Mutating a minibinder against a gammaproteobacterial ATPase

The binder covers a mostly helical surface on an ATPase from Gammaproteobacteria, where nonpolar side chains lie among charged and polar ones.

Target sequence: MDIKTFGELINWTRDLHAHLARCLSHCATKNEEARAQALLDYLATHESEMERIVNEFKSQGDSKVLETRVYDYLSHHPIKTHRTCDEPYAQLDFEGICREVFDFHDQIEDLYRTMADKAEIPEAKELLQSLLTMEENEAMRLARQIGRMNDL

Starting binder, 65 residues: MSKKERKYYRVGLEYLRKYKDESPRARYLLEILEEKGEYFEQFDFIPIFFAIERIEKEIERRRRR

Binder helix 3 lies across the target's Ala38, Leu39, Tyr42, Phe94 and Ile146 and forms salt bridges with its Arg35 and Glu95. Helix 1 meets the target from Ala34 to Asp41, and helix 2 reaches its Met149 and Asn150. All structures and effects here are computed predictions, and real binding may differ. Each candidate carries binder mutations and is compared with the parent sequence, the best design so far.

The first candidate changes Phe50 to Tyr and Arg54 to Phe in helix 3. Phe50 rests against target Leu39, Phe94, Cys98 and Ile146, and Arg54 against target Met149. The pair is predicted to weaken binding greatly. No reliable complex emerges, so either the added hydroxyl or the exchange of a charge for a ring could be responsible.

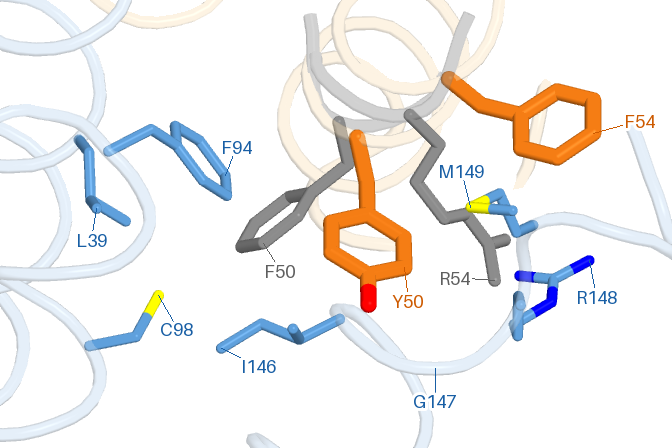
Phe50 to Tyr and Arg54 to Phe near target Phe94 and Met149, with old side chains gray, new ones orange and target residues blue. These views use one predicted model apiece and draw its polar contacts as dashes; the discussion ignores those that don't recur across predictions.

Next, Tyr15 to Leu in helix 1 accompanies Ile46 to Val in helix 3. Tyr15 only grazes target Arg35, while Ile46 contacts target Ala38 and Tyr42. This candidate is predicted to strengthen binding greatly and becomes the parent sequence. Leu15 now packs against Arg35, and Val46 adds target Leu39 and Ile146. Binder Tyr8 and Gln42 gain hydrogen bonds to the target's Ala38 backbone and Asp41, respectively. The smaller side chains may let the helices settle closer, though neither mutation can be credited alone.

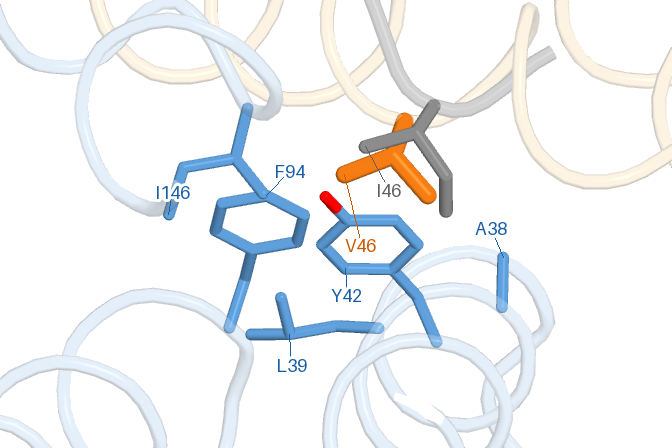
Ile46 to Val among target Ala38, Leu39, Tyr42 and Ile146.

Val11 to Ile and Glu56 to Asn alter a helix 1 contact with target Ala34 and a helix 3 salt bridge to target Arg35. Binding is predicted to weaken sharply, and the binder's placement becomes uncertain. Asparagine lacks the charge for that bridge, and isoleucine may crowd Ala34.

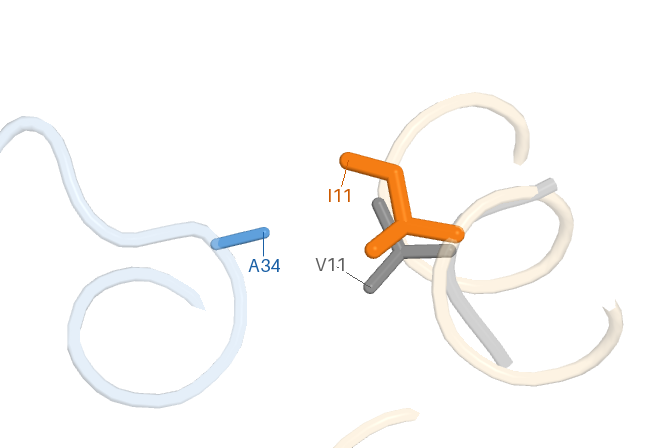
Val11 to Ile beside target Ala34, overlaid on the parent's pose.

In helix 1, Lys7 to Gly is paired with Leu15 to Tyr. Lys7 touches target Ala34 and hydrogen bonds to target Gln37, while Leu15 leans on target Arg35. The prediction is much weaker binding, with no dependable arrangement of the chains. Glycine removes the bonding side chain and may loosen the helix, and tyrosine may fit less well than leucine.

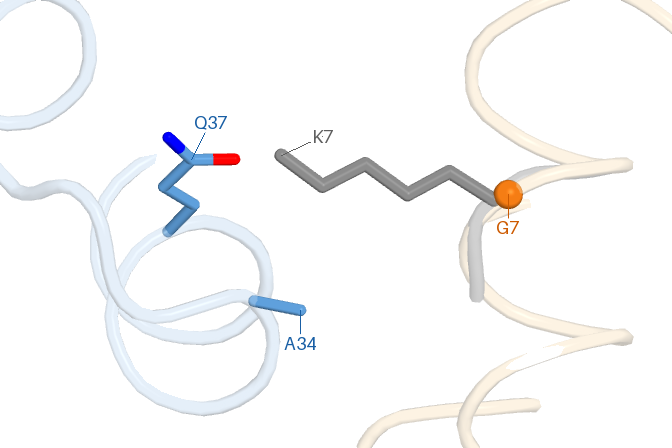
Lys7 to Gly near target Ala34 and Gln37, overlaid on the parent's pose.

Leu15 to Phe and Glu56 to Lys both change partners of target Arg35, one a packing contact and the other a salt bridge. Together they are predicted to weaken binding severely. The complex is unresolved, but lysine would plausibly repel the arginine that glutamate attracts.

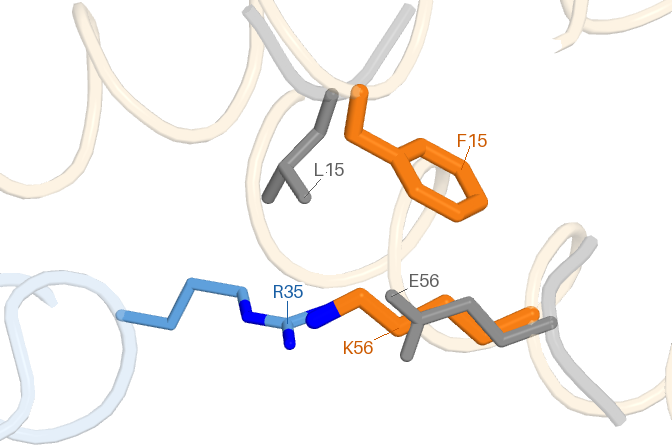
Leu15 to Phe and Glu56 to Lys around target Arg35, overlaid on the parent's pose.

Another candidate combines Val46 to Leu with Arg54 to Lys. In the parent sequence, Val46 sits among target Ala38, Leu39, Tyr42 and Ile146, and Arg54 forms a salt bridge with target Asp151. Predicted binding falls steeply, leaving no trustworthy pose. Even conservative mutations change shape: leucine branches farther from the backbone than valine, and lysine offers fewer hydrogen bonds than arginine.

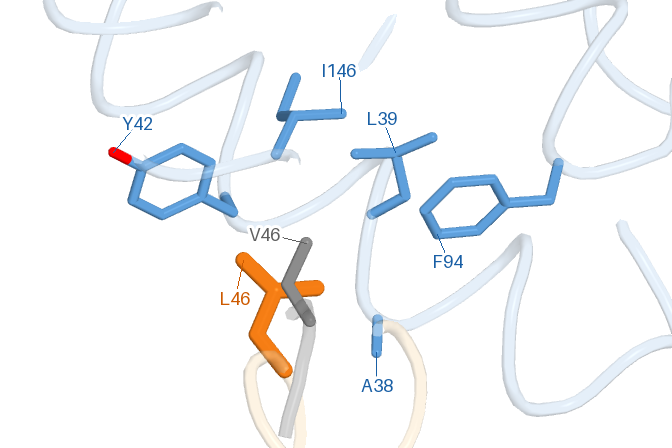
Val46 to Leu among target Ala38, Leu39, Tyr42 and Ile146.

Val46 to Leu is then tried in that same pocket with Phe49 to Trp, whose original ring lies against target Arg35, Ala38 and Phe94. This too is predicted to weaken binding greatly. The binder finds no clear position, perhaps because two enlarged side chains hold helix 3 away from the surface.

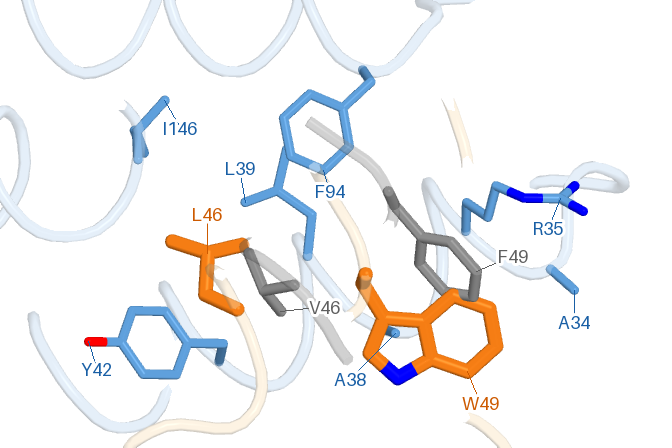
Val46 to Leu and Phe49 to Trp near target Arg35, Ala38 and Phe94.

Phe49 to Met and Arg54 to Asp replace the ring beside target Phe94 and the salt bridge to target Asp151. Much weaker binding is expected, and the new contacts cannot be read reliably. Methionine may cover the site less well than a flat ring, while aspartate could repel Asp151.

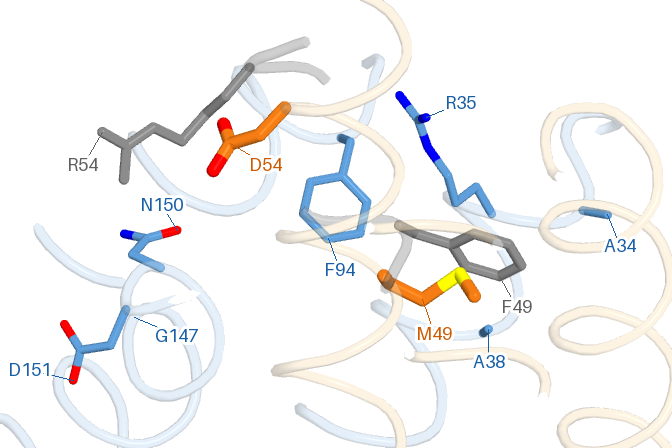
Phe49 to Met and Arg54 to Asp near target Phe94 and Asp151.

Now Phe50 to Tyr comes with Glu53 to Asn. In this parent, Phe50 contacts target Phe94, Gly147 and Arg148. Glu53 bridges to target Arg35 and touches Phe94, but also lies near the target's negative Glu33. The candidate is predicted to strengthen binding and becomes the parent sequence. Tyr50 meets target Phe94, Ile146, Gly147 and Asn150, and Asn53 hydrogen bonds to Arg35. The neutral amide probably keeps hold of the arginine without repelling Glu33. Tyr50 also appeared in the first candidate, so its effect may depend on the surrounding sequence, or Phe54 may have caused that loss.

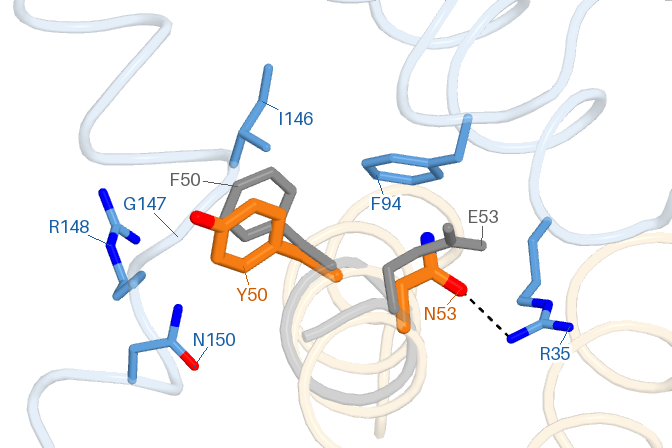
Phe50 to Tyr and Glu53 to Asn near target Arg35, Phe94 and Asn150.

Tyr28 to Arg changes a helix 2 residue that just brushes target Leu152, and Pro47 to Ile changes a helix 3 residue resting on target Arg148 and Met149. The pair is predicted to weaken binding greatly. Arg28 makes no lasting contact, Ile47 keeps only Met149, and binder Gln42 and Phe43 lose target Asp41. Replacing proline may shift how this part of helix 3 sits.

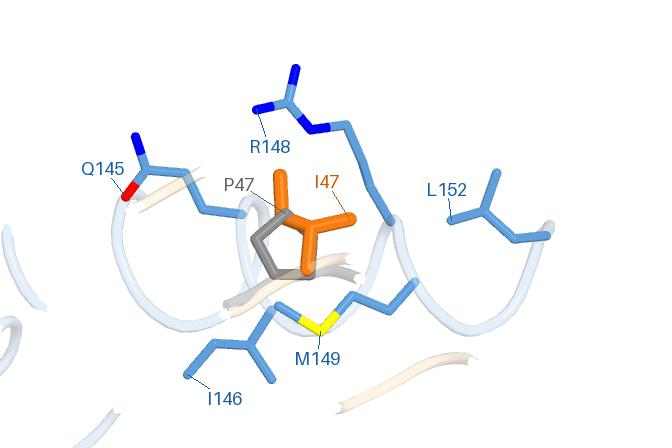
Pro47 to Ile beside target Arg148 and Met149.

The next mutations are Phe43 to Asn and Val46 to Trp. Phe43 covers target Asp41, Tyr42 and Thr45, and Val46 fills its pocket, which now includes target Phe94. A large loss of binding is predicted. Asn43 retains only Tyr42, while Trp46 reaches target Leu142 and Gln145 but leaves Ala38. The extra reach apparently fails to make up for the lost packing.

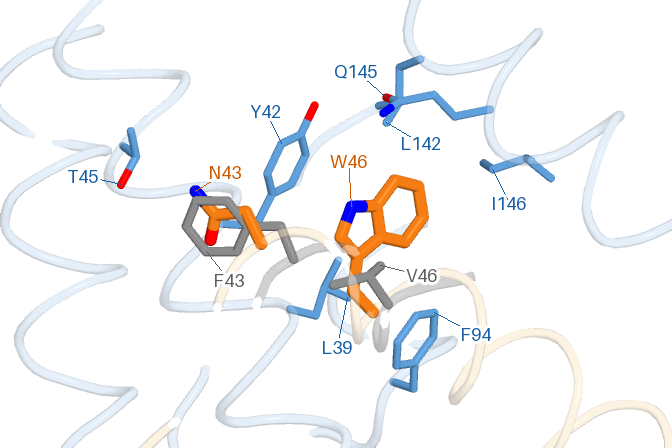
Phe43 to Asn and Val46 to Trp near target Tyr42, Leu142 and Gln145.

Lys4 to Asn alters helix 1's salt bridge to target Asp41, and Tyr50 to Val alters the ring against target Phe94, Ile146, Gly147 and Asn150. Binding is predicted to become far weaker. Asn4 hardly reaches Asp41, Val50 keeps just Phe94 and Ile146, and binder Gln42 and Phe43 also let go of Asp41. Both replacements seem too short for their sites.

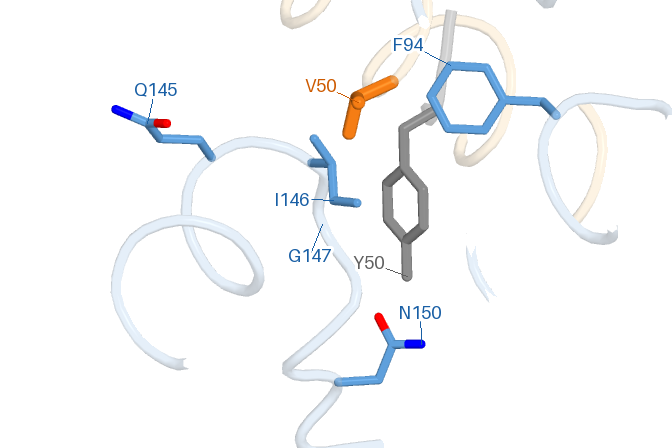
Tyr50 to Val near target Phe94, Ile146 and Asn150.

Val46 to Ala and Phe49 to Gln change two residues that share target Ala38 and Phe94. They are predicted to weaken binding drastically, and no convincing complex forms. A smaller side chain and a polar one would probably leave this nonpolar patch poorly covered.

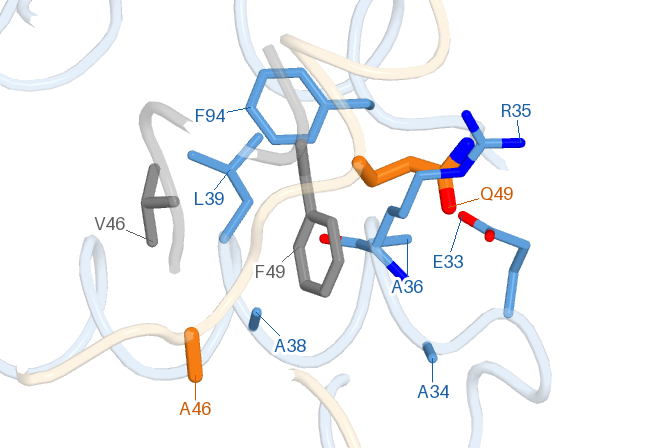
Val46 to Ala and Phe49 to Gln near target Ala38 and Phe94, overlaid on the parent's pose.

Val46 to Ile restores the starting residue in the pocket by target Leu39, while Asn53 to Ser changes a hydrogen bond partner of target Arg35. Predicted binding is essentially unchanged, so the parent sequence stays. Ile46 keeps the pocket contacts except Phe94, and Ser53 only skims Arg35. Valine and isoleucine, both branched near the backbone, appear to fit, which hints that Leu15 mattered in the earlier gain.

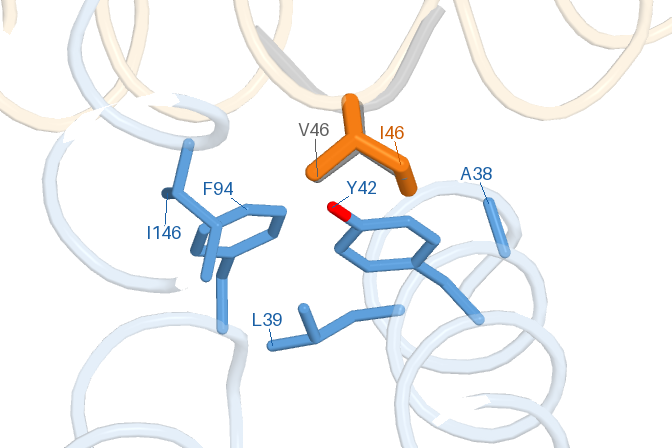
Val46 to Ile among target Ala38, Leu39, Tyr42 and Ile146.

Phe43 to Val and Phe49 to Gln replace the ring on target Asp41, Tyr42 and Thr45 and the ring on target Arg35, Ala38 and Phe94. This candidate is predicted to bind far more weakly. Its placement is doubtful, plausibly because helix 3 loses two broad packing surfaces.

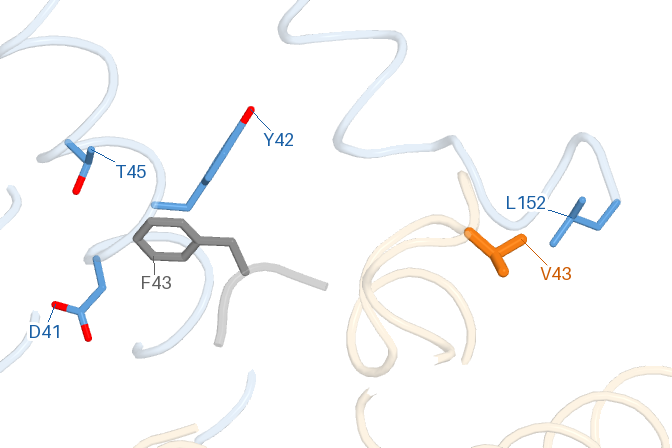
Phe43 to Val near target Asp41, Tyr42 and Thr45, overlaid on the parent's pose.

Binder Gln42 to Ser changes a hydrogen bond partner of target Asp41, and Phe49 to Ile changes the ring against target Arg35, Ala38 and Phe94. The mutations are predicted to weaken binding greatly, without a settled pose. Serine may fall short of Asp41, and nonpolar character alone may not suffice at position 49.

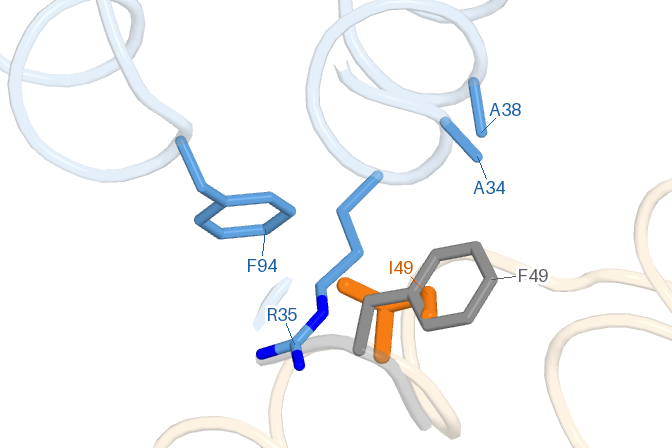
Phe49 to Ile near target Arg35, Ala38 and Phe94.

Phe43 to Leu and Tyr50 to Trp replace the rings beside target Tyr42 and Phe94, respectively. The pair is predicted to weaken binding. Leu43 holds Tyr42 but loses target Asp41 and Thr45, while Trp50 gains target Cys98 and gives up Asn150. Reduced coverage at position 43 is a plausible cause, although tryptophan may contribute.

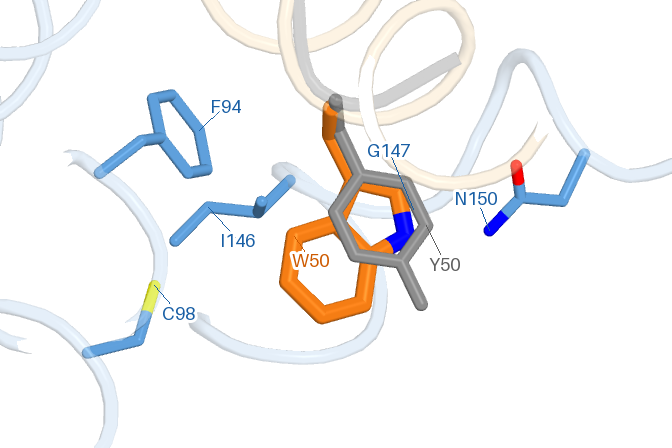
Tyr50 to Trp near target Phe94, Cys98 and Asn150.

The best design carries Tyr15 to Leu, Ile46 to Val, Phe50 to Tyr and Glu53 to Asn, and is predicted to bind much more strongly than the starting binder.

Final sequence: MSKKERKYYRVGLELLRKYKDESPRARYLLEILEEKGEYFEQFDFVPIFYAINRIEKEIERRRRR

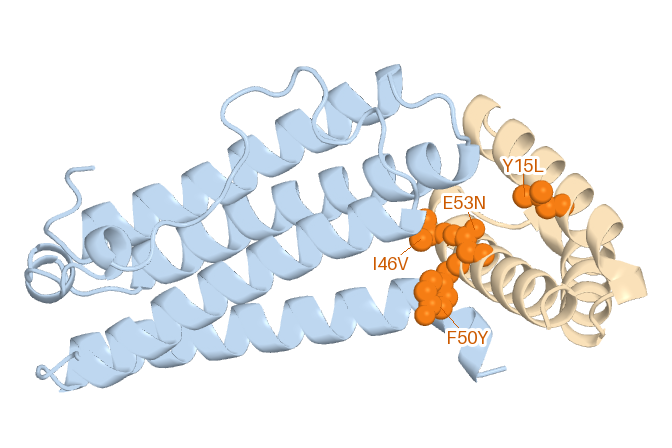
The final complex, with the target pale blue, the binder pale orange and side chains that differ from the start as orange spheres.

Against this target, the predictions favor a nonpolar face on binder helix 3: phenylalanine at 43 and 49, valine or isoleucine at 46, proline at 47 and tyrosine at 50. Around target Arg35, they favor binder Leu15, a neutral polar residue at 53 and the negative Glu56. At the polar edge, they favor keeping binder Lys4 and Gln42 for target Asp41, binder Lys7 for target Gln37, and binder Arg54 near target Asn150 and Asp151.

The predictions disfavor replacing the rings at 43 and 49, placing leucine, tryptophan or alanine at 46, shrinking position 50, and putting like charges beside target Arg35 or Asp151. Because every candidate changes two residues, each preference for a single position remains an inference.